The starting design was a 125-residue nanobody (VHH), modelled with its CDR3 against a helical patch of a KTSC domain-containing protein from Bacteroidota and its CDR1 against neighbouring loops. All structures and effects on binding described here were computed predictions, not measurements.

Target sequence: MKKIILTLSILFFTTKVFSQTSSCDEVLDFITTNGYYKASLASYTLNSSWLYKVTAYTYEYKTYVIAEIKKDEYAITTKKYIFCDIPSSNWINFQIGAYGDSNSYGERFHKYIMDYKCDCN

Starting design: QVQLQESGGGLVQAGGSLRLSCTTSGFLSRNARISWFRQAPGEEREFVGEIRRVDGSTRYADSVKGRFTISRDNAKNTFYLQMNSLKTEDTAVYYCARSWFPFGPPTNPNNYGPWGQGTQVTVSS

Co-folded model of the target and the binder:
Amino acid sequence: MKKIILTLSILFFTTKVFSQTSSCDEVLDFITTNGYYKASLASYTLNSSWLYKVTAYTYEYKTYVIAEIKKDEYAITTKKYIFCDIPSSNWINFQIGAYGDSNSYGERFHKYIMDYKCDCN
Amino acid sequence: QVQLQESGGGLVQAGGSLRLSCTTSGFLSRNARISWFRQAPGEEREFVGEIRRVDGSTRYADSVKGRFTISRDNAKNTFYLQMNSLKTEDTAVYYCARSWFPFGPPTNPNNYGPWGQGTQVTVSS
Repeated sequence: MKKIILTLSILFFTTKVFSQTSSCDEVLDFITTNGYYKASLASYTLNSSWLYKVTAYTYEYKTYVIAEIKKDEYAITTKKYIFCDIPSSNWINFQIGAYGDSNSYGERFHKYIMDYKCDCN
Repeated sequence: QVQLQESGGGLVQAGGSLRLSCTTSGFLSRNARISWFRQAPGEEREFVGEIRRVDGSTRYADSVKGRFTISRDNAKNTFYLQMNSLKTEDTAVYYCARSWFPFGPPTNPNNYGPWGQGTQVTVSS
């Protein structure tokens, strides 16, 4: 009965000092906890110079994507980015490609997913 | 980070009209949700209405439905709140904000921010 209290996860972080937890971390925590796992594409499948891993979740009939992006061309480390409210058709077209699409996951990511970066700065 | 600034408030007679502006700068997602809230003295912020950037669809609180209209001007990065048939109970500071938390209720002010100082609307009888 305390669904509003879920947004109080901001308040649950009693030290809700912006230097400790970002709004994007809270969105990430929510989707990984409450979303339904949909798919994951690892670096072997992606075969991309910059896109290391892509994980998709479903929540309330929308797709949410966590992308791990290489920090540089030789990067051992990645940074996570969150994409929100993605139409299911966009995810499918990214995953398998529509007629005329590039075979590159990196290019299809730009076409179908990149514009949906979450507003959680 | 996105910045939003409210303007257009003022004093107006009951039954009158006023148009507020919400000018945005910085990044907004393709699916951004921009909402107007208002706060009267001694009360919590109250949801007024929402517009979705992607398709311009709107939703309103029952207390303002039929009297208030939200619109957008993509060229000016501005959202508008047109307030008609104003009542004294519409007196409040009005705020616009974008949603940072897409999973919560759209009426919950905790899912929005950052907040500006707002713009005062005063409706005299």

Numbering is sequential along each chain and follows no antibody scheme. In the binder's CDR3, Trp100, Phe101, Pro102 and Phe103 together covered the target's helical residues Ser23, Glu26, Val27, Phe30 and Ile31, while Arg98 hydrogen-bonded to the backbone of target Asp119. In CDR1, Ser29, Arg30 and Asn31 met the target's loops at Asp85, Tyr116, Lys117 and Asp119. Each trial made one mutation in the best design so far and was compared with that design.

Trial 1, F103S, replaced a CDR3 ring that lay against target Val27, Phe30, Ile31, Tyr59 and Tyr64. Relative to the starting design, predicted binding deteriorated sharply. The variant could not be placed reliably on the target, probably because a small polar serine left this hydrophobic patch between helix and strands unfilled.

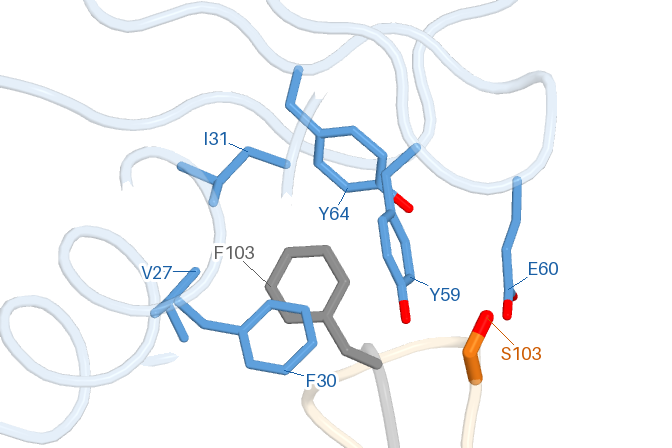
F103S laid onto the earlier design's pose, with the old side chain gray, the new one orange, and target Val27, Phe30, Ile31, Tyr59, Glu60 and Tyr64 blue. These views use one predicted model apiece and draw its polar contacts as dashes; only those that persist from model to model count as bonds in the text.

Trial 2, A32K, changed a CDR1 alanine that only grazed target Asp119. With lysine there, the binder was predicted to bind less tightly. Its position became uncertain, so no salt bridge to the aspartate could be established. Lack of room may have outweighed any attraction between the charges.

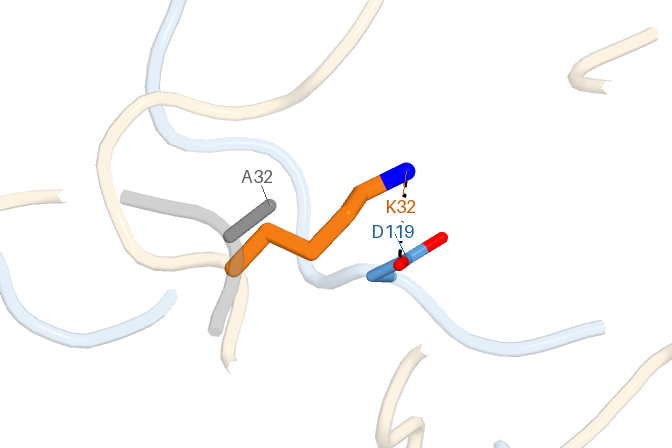
A32K in the binder, shown with target Asp119.

Trial 3, V54R, altered a CDR2 valine that had no consistent contact with the target. Predicted binding after the mutation was stronger, and V54R was carried forward. Arg54 formed a salt bridge with target Asp115, hydrogen-bonded to its backbone and rested against target Tyr116. The binder shifted, and its Asn31 stopped packing against target Asp85. Arginine's length and charge probably let CDR2 engage an acidic loop that valine could not reach.

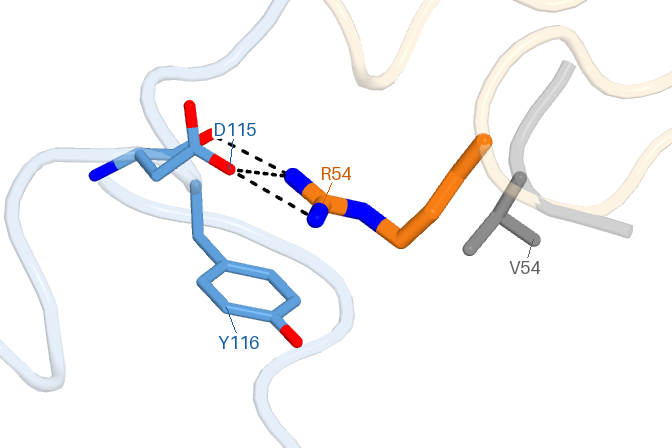
V54R in the binder, shown with target Asp115 and Tyr116.

Trial 4, F101S, removed the CDR3 ring that covered target Val27 and Phe30. The prediction was a much poorer binder than the best design so far. No dependable binding arrangement emerged, which suggested that serine offered too little surface to this nonpolar face of the helix.

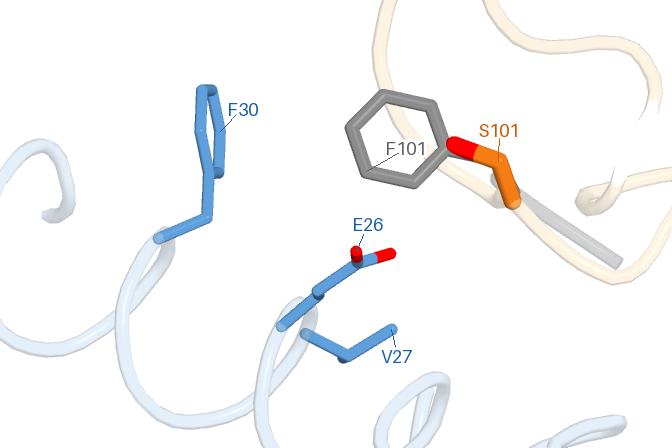
F101S in the binder, shown with target Glu26, Val27 and Phe30.

Trial 5, F103L, put leucine in place of the ring seated among target Val27, Phe30, Ile31, Tyr59 and Tyr64. The variant's computed affinity was lower, and its placement was uncertain. The loss was milder than with serine, so leucine may have preserved some hydrophobic contact without matching the broad, flat ring.

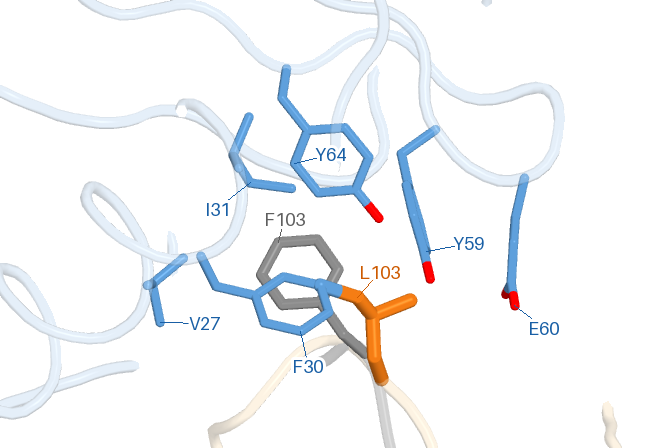
F103L in the binder, shown with target Val27, Phe30, Ile31, Tyr59, Glu60 and Tyr64.

Trial 6, P102A, changed the CDR3 proline that leaned on target Val27. Introducing alanine left predicted binding about steady, and proline was retained. Ala102 only brushed that valine, and the binder shifted. Its Asn31 traded a hydrogen bond to the backbone of target Cys84 for bonds to those of Asp115 and Lys117. Binder Trp100 gained contact with target Asp119, while binder Ser29 lost contacts with target Lys117 and Asp119. These gains and losses may have cancelled.

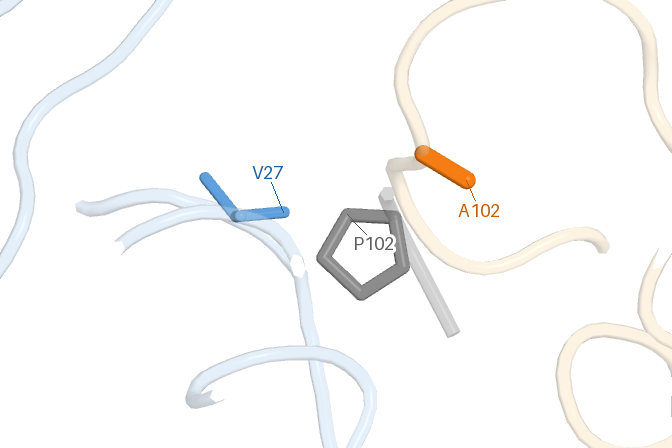
P102A, with the old binder laid onto the new pose and target Val27 drawn.

Trial 7, F103M, offered methionine to the patch of target Val27, Phe30, Ile31, Tyr59 and Tyr64 that phenylalanine covered. Against the best design so far, modelled binding deteriorated greatly. The complex was left poorly defined. Although hydrophobic, methionine is flexible and probably could not reproduce the fit of a rigid ring among aromatic neighbours.

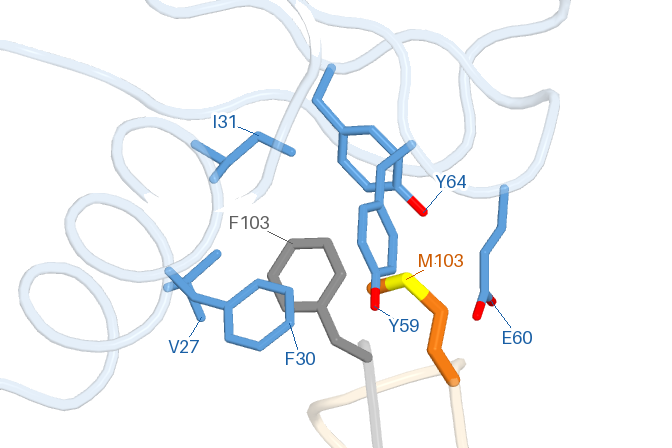
F103M laid onto the earlier design's pose, with target Val27, Phe30, Ile31, Tyr59, Glu60 and Tyr64.

Trial 8, F101P, substituted proline for the ring on target Val27 and Phe30. With this mutation, the binder was expected to bind far less tightly, and it had no trustworthy placement. As with serine, losing the aromatic surface was a likely cause, and proline may also have distorted the CDR3 backbone.

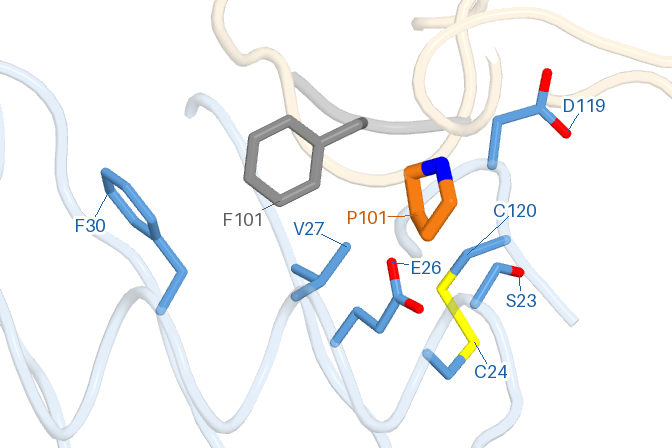
F101P laid onto the earlier design's pose, with target Ser23, Cys24, Glu26, Val27, Phe30, Asp119 and Cys120.

Trial 9, R52D, reversed the charge of a CDR2 residue in marginal contact with target Asp85. Computed binding afterwards was much weaker. The new contacts could not be assigned with confidence, but repulsion between the introduced carboxylate and the target's aspartate was a plausible cause.

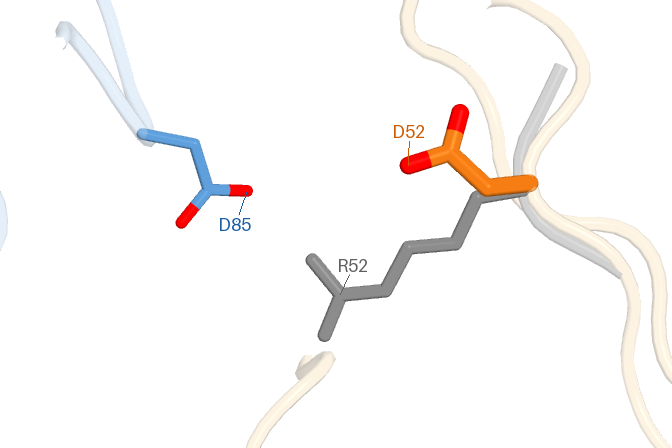
R52D laid onto the earlier design's pose, with target Asp85.

Trial 10, R98T, replaced the CDR3 arginine that lay against target Asp119, paired with its charge and hydrogen-bonded to its backbone. The modelled variant was a far poorer binder, with no clear seat on the target. Short, neutral threonine presumably supplied neither the reach nor the charge for those interactions.

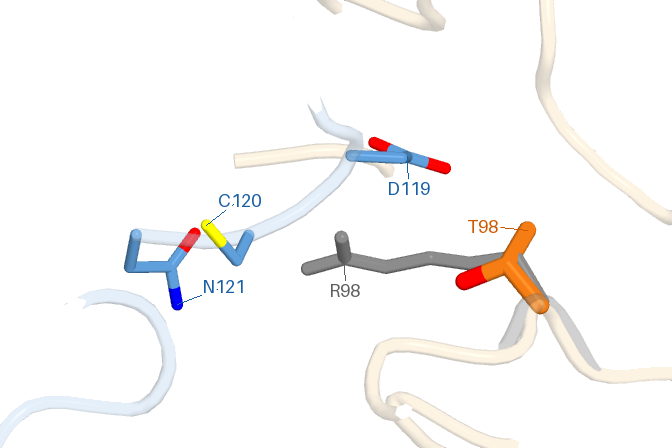
R98T laid onto the earlier design's pose, with target Asp119, Cys120 and Asn121.

Trial 11, F103V, placed valine where the ring met target Val27, Phe30, Ile31, Tyr59 and Tyr64. Predicted affinity was much lower than for the best design so far, and the binding geometry was unresolved. Valine branches close to the backbone and was probably too short to span the patch.

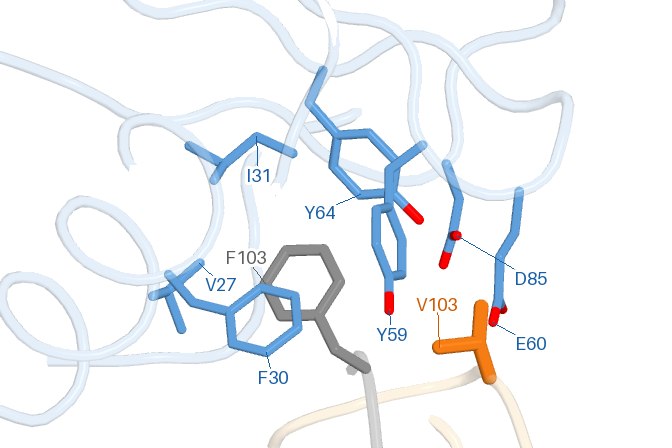
F103V laid onto the earlier design's pose, with target Val27, Phe30, Ile31, Tyr59, Glu60, Tyr64 and Asp85.

Trial 12, N31F, changed a CDR1 asparagine that at this stage hydrogen-bonded to the backbone of target Cys84 and touched target Tyr116. Introducing phenylalanine gave far looser predicted binding. No convincing complex was obtained. The ring could not donate the amide's hydrogen bond and may also have crowded the target's loops.

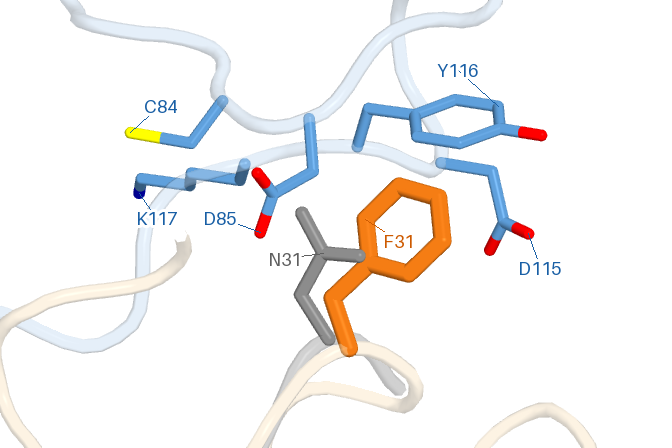
N31F laid onto the earlier design's pose, with target Cys84, Asp85, Asp115, Tyr116 and Lys117.

Trial 13, F101Y, added a hydroxyl to the ring on target Val27 and Phe30. Relative to the best design so far, predicted binding improved, and V54R+F101Y was carried forward. The binder shifted, with Tyr101 lying against target Glu26 and Val27. Binder Asn31 now hydrogen-bonded to the backbones of target Asp115 and Lys117 instead of Cys84, and binder Arg52 settled against target Asp85. Binder Ser29 and Arg98 lost their hydrogen bonds to the backbones of target Lys117 and Asp119, respectively. Tyrosine probably kept the aromatic packing while suiting the helix's polar edge, though the wider rearrangement may also have contributed.

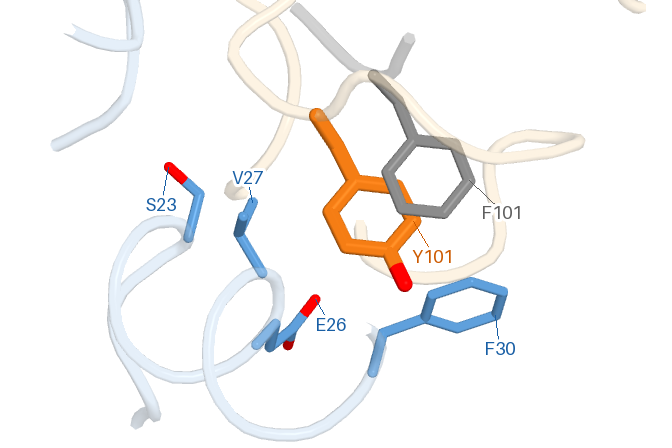
F101Y in the binder, shown with target Ser23, Glu26, Val27 and Phe30.

Trial 14, W100I, replaced a CDR3 tryptophan that by now rested on target Asp119, Cys120 and Asn121, its backbone hydrogen-bonded to target Ser23. With isoleucine, the binder was predicted to bind about as tightly, and tryptophan stayed. Ile100 kept the backbone bond and packed against that serine. Binder Arg98 gained packing with target Asp119 and a hydrogen bond to target Asn121. Meanwhile, binder Pro102 lost its packing with target Val27, and binder Asn108 and Asn111 lost hydrogen bonds to target Glu26. The indole seemed replaceable, perhaps because other contacts compensated.

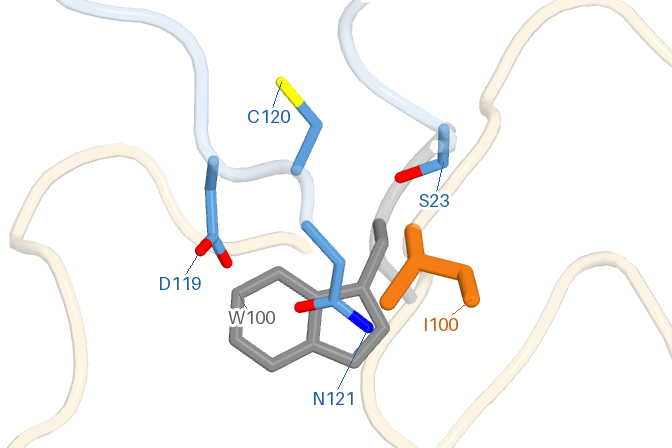
W100I in the binder, shown with target Ser23, Asp119, Cys120 and Asn121.

Trial 15, A32R, put arginine in place of the alanine that lightly touched target Asp119. Modelled binding after the mutation was much weaker, and the binder's orientation was in doubt. As with lysine, a nearby acid did not make a positive side chain useful, probably because the space was too small.

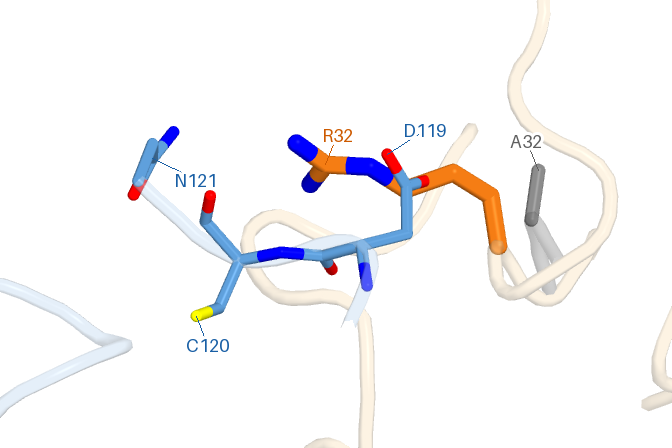
A32R laid onto the earlier design's pose, with target Asp119, Cys120 and Asn121.

Trial 16, S99D, changed a CDR3 serine that just reached target Asp119. The result was predicted to be a much poorer binder than the best design so far. Its contacts could not be read reliably, but placing one carboxylate beside another probably caused repulsion.

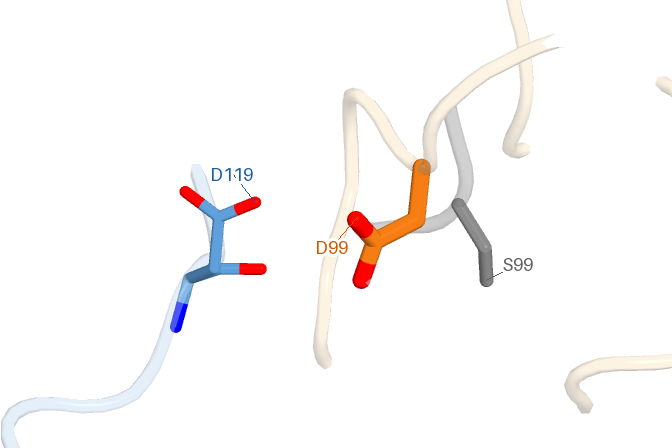
S99D laid onto the earlier design's pose, with target Asp119.

Trial 17, A32V, tried a neutral, branched side chain where alanine skimmed target Asp119. The variant's computed affinity was far lower, and no well-defined complex emerged. Since valine, lysine and arginine all fared worse than alanine, size seemed a better explanation than charge.

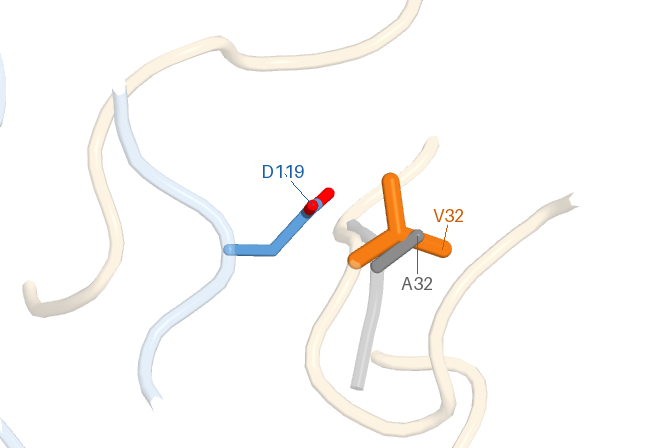
A32V laid onto the earlier design's pose, with target Asp119.

Trial 18, R52Y, replaced the CDR2 arginine that now lay against target Asp85 and formed a salt bridge with it, close to the positive charge of target Lys62. Introducing tyrosine gave tighter predicted binding, and the mutation was kept. Tyr52 still packed against the aspartate, and binder Asn111 gained contact with target Ser23. Relief of repulsion from the lysine may have outweighed the lost salt bridge. Aspartate had also removed the positive charge, but tyrosine did so while keeping bulk and adding no acid beside target Asp85.

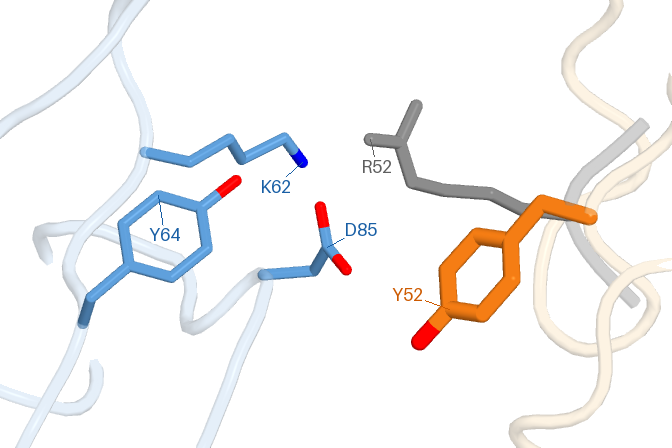
R52Y in the binder, shown with target Lys62, Tyr64 and Asp85.

The best design overall was R52Y+V54R+F101Y. It ranked far above the starting design in predicted binding, and its interface was modelled with confidence.

Final design: QVQLQESGGGLVQAGGSLRLSCTTSGFLSRNARISWFRQAPGEEREFVGEIYRRDGSTRYADSVKGRFTISRDNAKNTFYLQMNSLKTEDTAVYYCARSWYPFGPPTNPNNYGPWGQGTQVTVSS

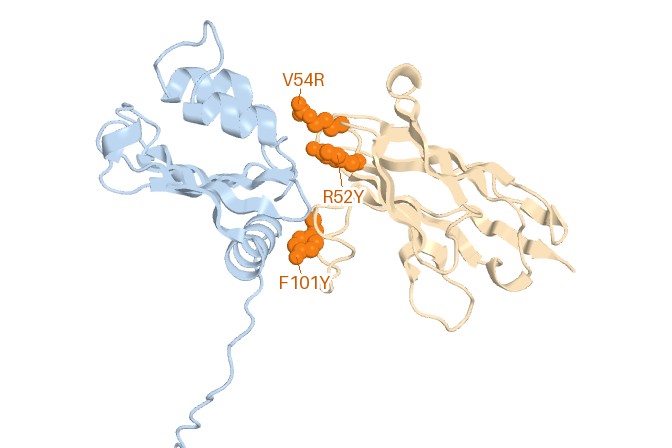
The whole final complex, with the target pale blue, the binder pale orange and the side chains changed by R52Y+V54R+F101Y as orange spheres.

The predictions favoured a binder with aromatic CDR3 side chains on the target's hydrophobic patch. Binder position 103 wanted phenylalanine against target Val27, Phe30, Ile31, Tyr59 and Tyr64, with leucine the least damaging of the replacements tried. Position 101 wanted an aromatic ring, preferably tyrosine, beside target Glu26 and Val27. Positions 100 and 102 were more forgiving, accepting isoleucine and alanine, respectively, in separate trials.

Along the target's acidic loops, the predictions favoured well-placed positive charges and hydrogen-bond donors. Binder Arg54 paired with target Asp115, binder Arg98 paired with target Asp119, and binder Asn31 bonded to the loop backbone. At binder position 52, near both Asp85 and Lys62 of the target, neutral tyrosine did best. The final model also had salt bridges from binder Arg30 and Arg33 to target Asp115 and Asp85, respectively, and hydrogen bonds from binder Asn108 and Asn111 to target Glu26, although no trial mutated those positions. The binder changes predicted to be worth avoiding were nonaromatic residues at 101 or 103, acids at 52 or 99, loss of arginine at 98, a bulky ring at 31 and side chains larger than alanine at 32.